The target is a bacterial four helix bundle protein.

Target sequence: MTVTDKSPKRFRFTLVSRLQNYALDVIENLIMANETFVSAGDMRSAAMRMSYQRTAMSRLKLLSYMSELAMKQGCILPTQYEQITKQVYDAENMLGAWMNSDKRRYGGKQDNDGR

Starting binder: DNGMSVFLLGVLFRFLALFFPDTDDEEIIKRAINVLKKLLEAAEKEEEEAEKKGNKKKVKELKKLKKAMKEFLKRLEKKL

The two are predicted to dock like this:
């Protein structure tokens, strides 16, 4: 019992560490987006800001997947998984709203193809 | 204008706090401390702007959030 259970501890440390680094990736990218100031007509800065936001969104989706894997491997409790997915869902919603607001602010009101 | 909303800052702080209740990895702790300091700077900037605009509700929310961030920062720093 005890000996066979010791092997998963290194695996658990690695998986938990990956979750923590992904969470930090999300926050760091959103800090970088926030620090990317967009002046009127500066399409390059707007694109760079959006790229940080999209990267953060990608990391949020990876967090959901990795958290499910970590729970199935016994690295986190089911209640921890539920808390993580709730926070990921909230973060995805708020980030989505932020990205939509930025598109309205910096993308203008120009129609495709005809304008 | 382009600043993070109080709501987004709160979501990000809770997100950080959820993932770092206990860890021994010094590199991850240092990275988390750096990230938290930047969130605190963003909250301080938003508070200054809210004070200039006379938005008392937003100032109160930011002061509460900053207090929680500072308490968590002290916990992380003690692990080093």
């Amino acid at each position: 019992m005890t000996v066979t259970d010791k092997s998963p501890k290194r695996f658990r440390f690695t998986l938990v560490s990956r979750l923590q680094n992904y969470a930090l990736d999300v926050i760091e990218n959103l800090i970088m987006a926030n620090e990317t100031f967009v002046s009127a007509g500066d399409m390059r800065s707007a694109a760079m800001r959006m790229s940080y936001q999209r990267t953060a969104m990608s990391r949020l989706k990876l967090l959901s997947y990795m958290s499910e894997l970590a729970m199935k491997q016994g690295c986190i409790l089911p209640t921890q998984y539920e808390q993580i997915t709730k926070q990921v869902y909230d973060a995805e919603n708020m980030l989505g709203a932020w990205m939509n607001s930025d598109k309205r602010r910096y993308g203008g009101k120009q129609d495709n193809d005809g304008r | 204008d382009n600043g993070m909303s109080v709501f987004l800052l709160g979501v990000l702080f809770r997100f950080l706090a959820l993932f770092f209740p206990d860890t021994d990895d010094e590199e991850i702790i240092k990275r988390a401390i750096n990230v938290l300091k930047k969130l605190l700077e963003a909250a301080e900037k938003e508070e200054e702007e809210a004070e200039k605009k006379g938005n008392k509700k937003k100032v109160k929310e930011l002061k509460k959030l900053k207090k929680a961030m500072k308490e968590f920062l002290k916990r992380l720093e003690k692990k080093l």

All the structures and binding outcomes here came from computer models, and none was measured.

The first mutant carried Val35→Phe, in the binder's second helix. Its predicted affinity came out far behind that of the starting binder. Valine had rested against the target's Leu24, Ile27 and Glu28. Phenylalanine kept these and reached Ile31 too, but the binder's Ile28 lost the target's Ser17. The ring may have been too bulky to let the helix settle.

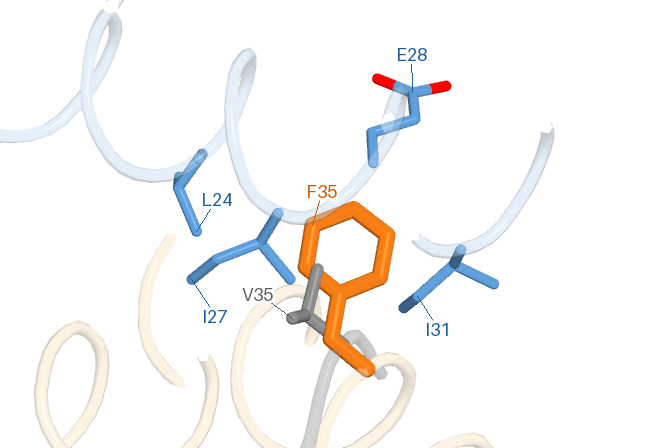
Val35→Phe beside the target's Leu24, Ile27, Glu28 and Ile31, with the old side chain gray, the new one orange and target residues blue. These views use one predicted model apiece and draw its polar contacts as dashes; the text counts only contacts that most of the models share.

Arg31→His, a turn earlier on that helix, was predicted to be unfavorable. Arginine had hydrogen-bonded to the side chain and backbone of the target's Asn21, lain against Leu24, and formed salt bridges with Asp25 and Glu28. Histidine kept Leu24 and hydrogen-bonded to Glu28. Shorter and mostly neutral, it gave up Asn21 and the salt bridges, which probably explains the drop.

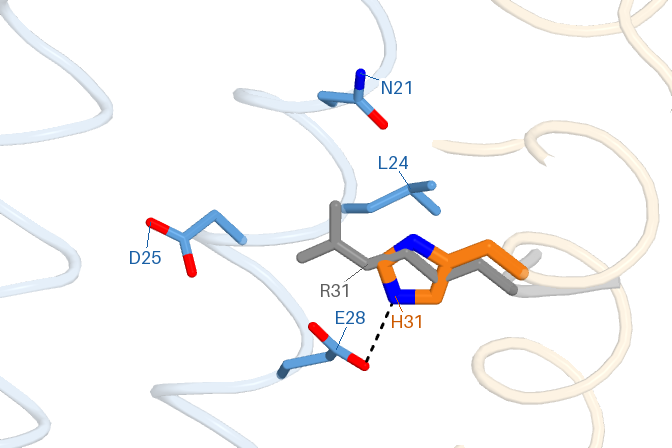
Arg31→His with the target's Asn21, Leu24, Asp25 and Glu28.

The Arg31→Asp mutant performed far worse in the model than the working design, still the starting binder. Arginine's polar network disappeared, leaving only a graze of the target's Leu24. Aspartate also brought a negative charge toward the target's Asp25 and Glu28, so repulsion likely compounded the loss.

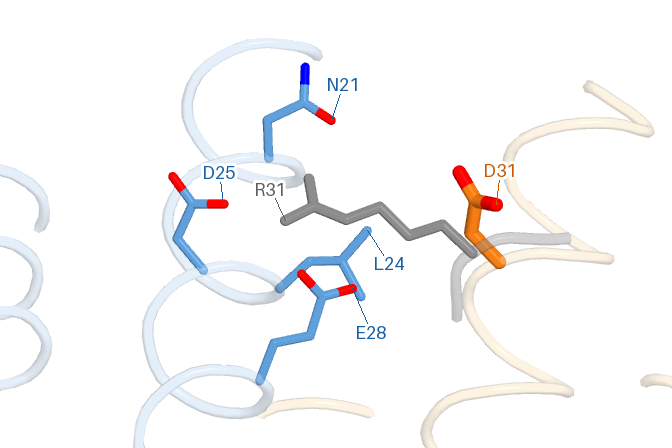
Arg31→Asp with the target's Asn21, Leu24, Asp25 and Glu28.

Next door, Ala32→Phe left predicted binding about where it was. Alanine had only brushed the target's Leu24, whereas the ring lay against both Gln20 and Leu24. However, the binder's Phe20 lost those same partners, and its Ile28 lost the target's Ser17. One ring seems to have displaced another, so the edit was not kept.

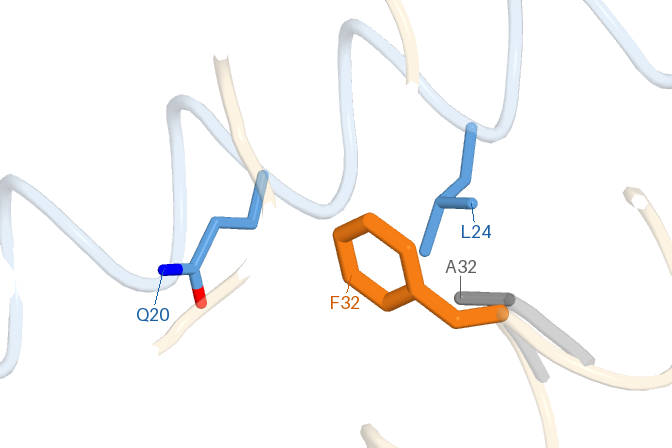
Ala32→Phe with the target's Gln20 and Leu24.

With Lys38→Trp, farther along the second helix, computed affinity fell behind the working design's. Lysine had leaned on the target's Ile31, and tryptophan added Glu28. Meanwhile, the binder's Asn2 and Met4 lost hydrogen bonds to the target's Arg49, Arg105 and Asn34. Fitting in the large ring may have unsettled the binder's opening loop.

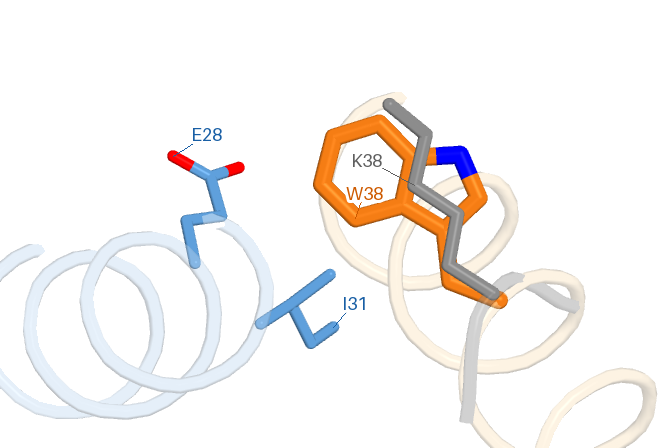
Lys38→Trp with the target's Glu28 and Ile31.

Arg31→Lys was unfavorable in the prediction. Lysine kept the positive charge, a hydrogen bond to the target's Asn21 and contact with Leu24, but made neither salt bridge. Together with the histidine and aspartate mutants, this suggested that the site needs arginine's reach and its broad guanidinium group, which can serve several partners at once.

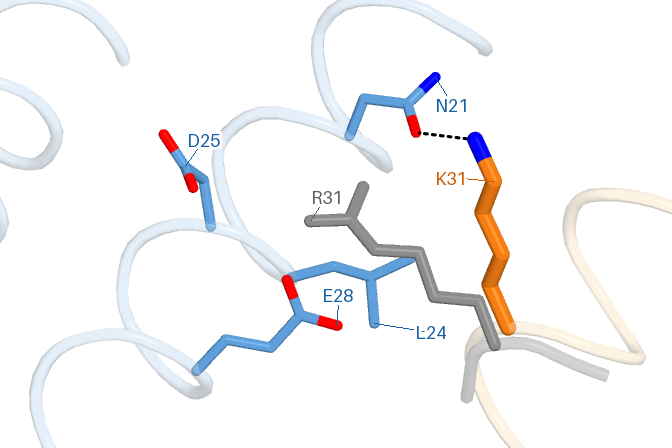
Arg31→Lys with the target's Asn21, Leu24, Asp25 and Glu28.

The Asp25→Asn mutant, altered in the loop before the binder's second helix, was predicted to perform on par with the working design. Both side chains sat against the target's Phe13, so the charge apparently mattered little. Aspartate stayed.

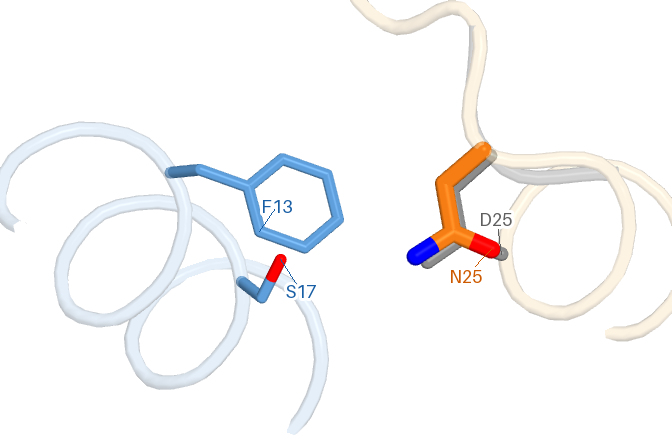
The binder's Asp25→Asn with the target's Phe13 and Ser17.

Phe19→Met, at the end of the binder's first helix, improved predicted binding. Phenylalanine had nestled among the target's Leu19, Ala23, Leu63 and Ile84, with a backbone hydrogen bond to Gln20. Methionine let go of Leu63, kept the rest and fitted more closely against Gln20. A flexible hydrophobic chain may suit this pocket better than a rigid ring. This mutant became the working design.

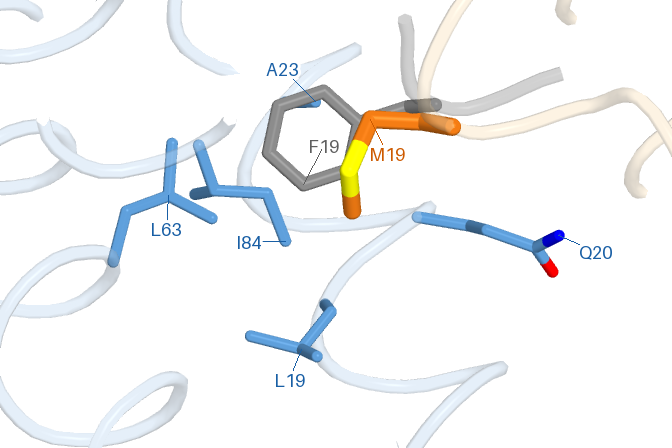
Phe19→Met with the target's Leu19, Gln20, Ala23, Leu63 and Ile84.

The modelled affinity of Leu39→Tyr, in the second helix, came out behind the new working design's. Leucine had touched the target's Ile27 and Ile31, while tyrosine held only Ile27. Contacts gained elsewhere did not rescue it, and a larger, more polar side chain was perhaps a poor match for this greasy patch.

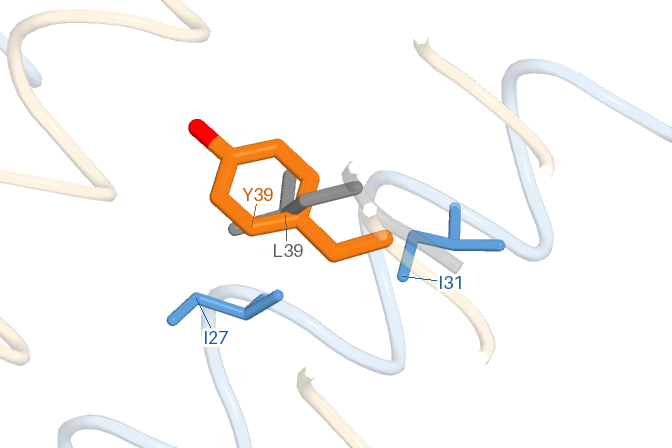
Leu39→Tyr with the target's Ile27 and Ile31.

Leu18→Phe, in the first helix, was computed to be unfavorable. The ring preserved leucine's contacts with the target's Gln83 and Ile84 and extended to Gln80. Since no contact was lost, the contacts do not explain this result.

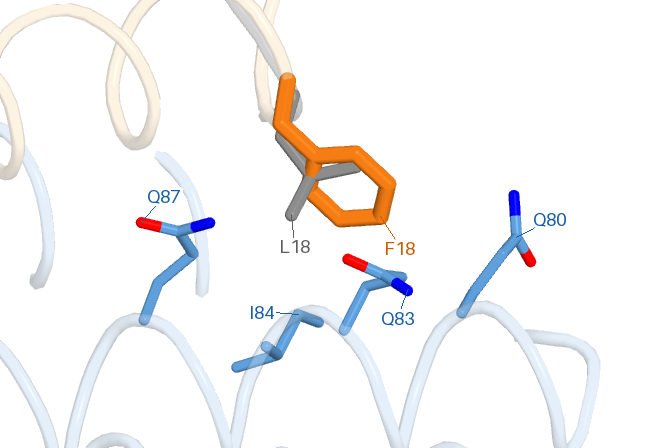
Leu18→Phe with the target's Gln80, Gln83, Ile84 and Gln87.

In the opening loop, Ser5→Glu performed about as well as the working design in the model. Serine had just skimmed the target's Met94, and glutamate found no lasting partner, probably facing solvent instead. Serine was retained.

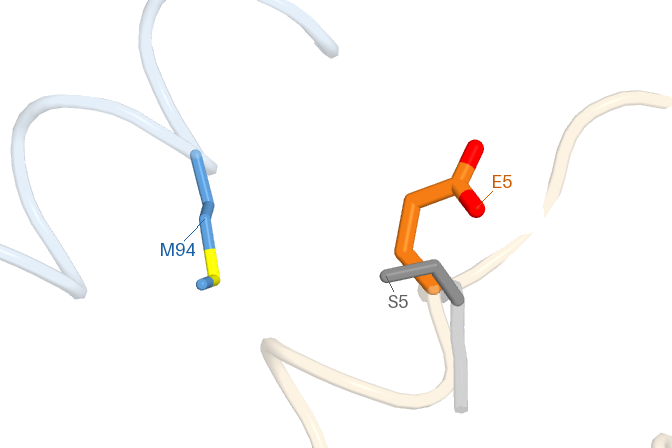
Ser5→Glu with the target's Met94.

Ser5→Ala, at the same spot, impaired predicted binding. Alanine traded the faint touch on the target's Met94 for one on Asn34, while the binder's Asn2 slipped off the target's Arg105 and its Met4 off Leu30. Because glutamate was tolerated, the serine hydroxyl itself seemed dispensable, though the loop may prefer a polar residue here.

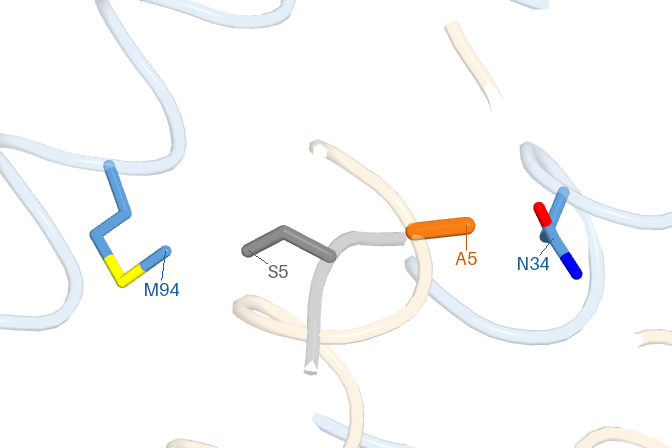
Ser5→Ala with the target's Asn34 and Met94.

The predicted affinity of Val35→Gln trailed the working design's. Glutamine kept valine's neighbors on the target, Leu24, Ile27 and Glu28, and added hydrogen bonds to the target's backbone. The binder's Arg31, though, lost its bond to the backbone of the target's Asn21. As with phenylalanine, a larger residue fared worse despite new contacts, hinting at a space best filled by something compact.

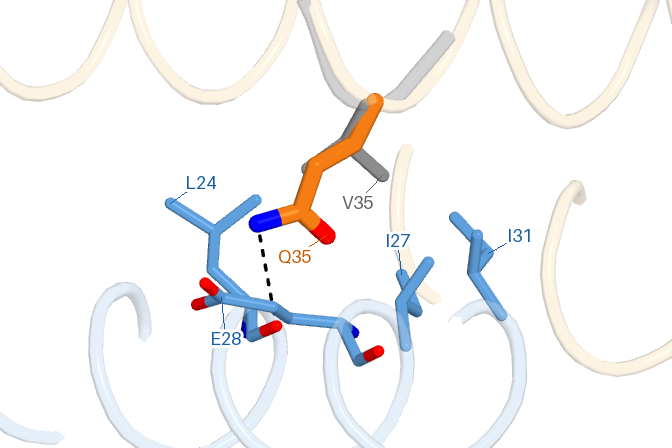
Val35→Gln with the target's Leu24, Ile27, Glu28 and Ile31.

Back in the opening loop, Met4→Gln was modelled as unfavorable. Methionine had reached among the target's Leu30, Ile31, Asn34 and Trp98, with a backbone hydrogen bond to Asn34. Glutamine retained only Trp98, and the binder's Asn2 lost the target's Arg49 and Arg105. Though similar in length, a polar amide presumably could not anchor the loop in such hydrophobic surroundings.

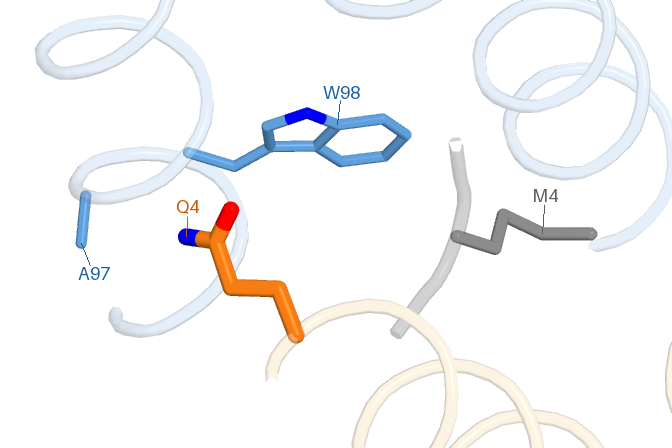
Met4→Gln with the target's Ala97 and Trp98, the old binder laid onto the new pose.

The Met19→Ala mutant was predicted to perform worse than the working design. Alanine maintained the contact and backbone hydrogen bond with the target's Gln20 but fell short of Leu19, Ala23 and Ile84. Methionine's earlier advantage over phenylalanine was therefore unlikely to be a matter of smaller size alone, since the pocket apparently still needed filling.

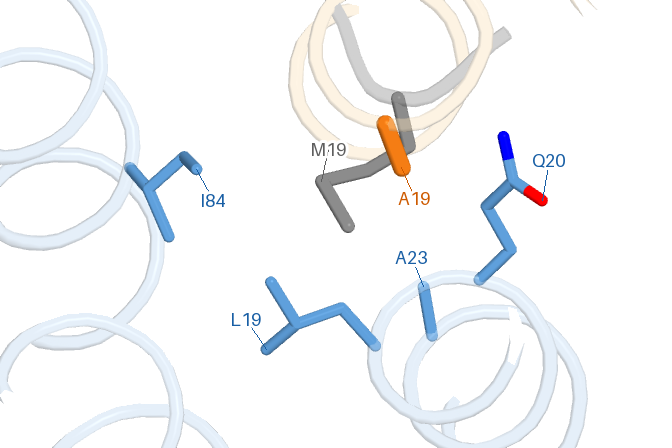
Met19→Ala with the target's Leu19, Gln20, Ala23 and Ile84.

Phe7→Leu, early in the first helix, made no clear difference to predicted binding. Leucine covered the target's Met94 as phenylalanine had, and the binder's Val11 gained contact there too. An aromatic ring seemed optional, but the working design kept it.

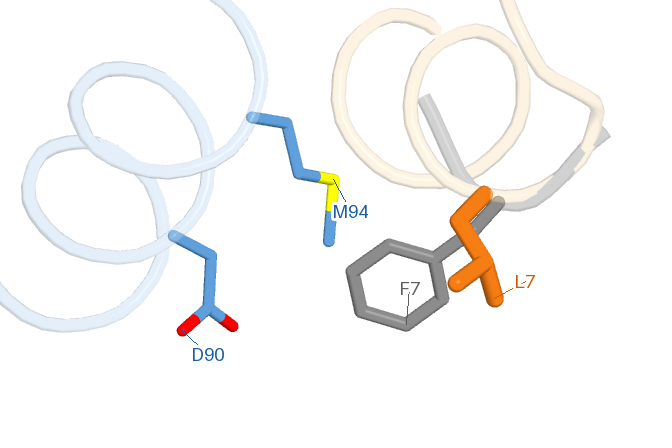
Phe7→Leu with the target's Asp90 and Met94.

With Phe15→Met, also in the first helix, computed affinity came out ahead of the working design's. Methionine met the same target residues as the ring: Ala23, Leu60, Leu63, Gln87 and Val88. Elsewhere, the binder's Arg31 lost its bond to the backbone of the target's Asn21, and its Leu39 lost the target's Ile31. These contacts do not account for the gain, although a flexible chain may sit in the pocket with less strain. The edit was kept.

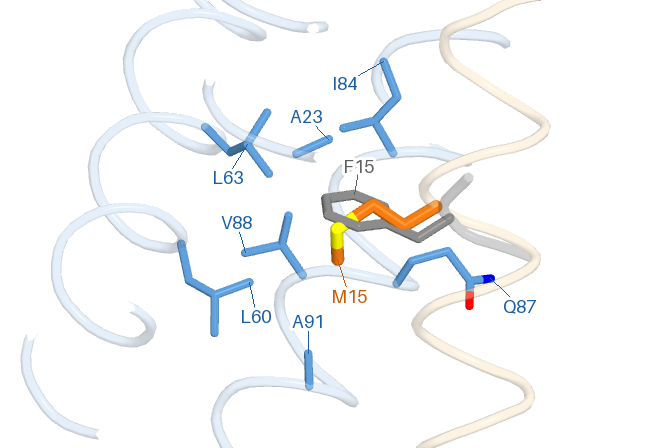
Phe15→Met with the target's Ala23, Leu60, Leu63, Ile84, Gln87, Val88 and Ala91.

The best design thus combined Phe19→Met and Phe15→Met. It was predicted to bind far better than the starting binder, and its modelled interface was confident.

Final binder: DNGMSVFLLGVLFRMLALMFPDTDDEEIIKRAINVLKKLLEAAEKEEEEAEKKGNKKKVKELKKLKKAMKEFLKRLEKKL

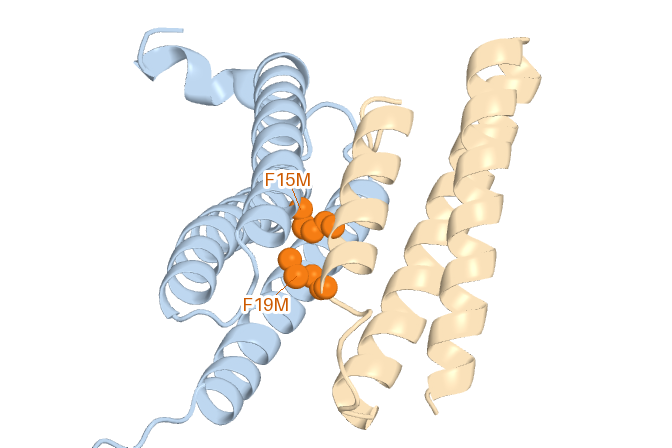
The whole final complex, with the target pale blue, the binder pale orange and the side chains that differ from the start as orange spheres.

Against this target, the predictions favor flexible hydrophobic side chains at binder positions 15 and 19, reaching into the groove around the target's Ala23 and Leu63. Methionine was preferred to phenylalanine at both, and alanine was apparently too small at 19. They also favor methionine at 4, against the target's Leu30 and Trp98, and arginine at 31, spanning the target's Asn21, Asp25 and Glu28. Compact valine suited 35, and leucine suited 18 and 39. Positions 7, 25 and 32 tolerated the edits tried, while 5 accepted glutamate but not alanine.

The predictions argue against replacing the binder's Arg31, above all with an acid, against polar amides at 4 and 35, and against large rings at 18, 35, 38 and 39. Extra contacts from a bigger side chain did not by themselves bring better predicted binding.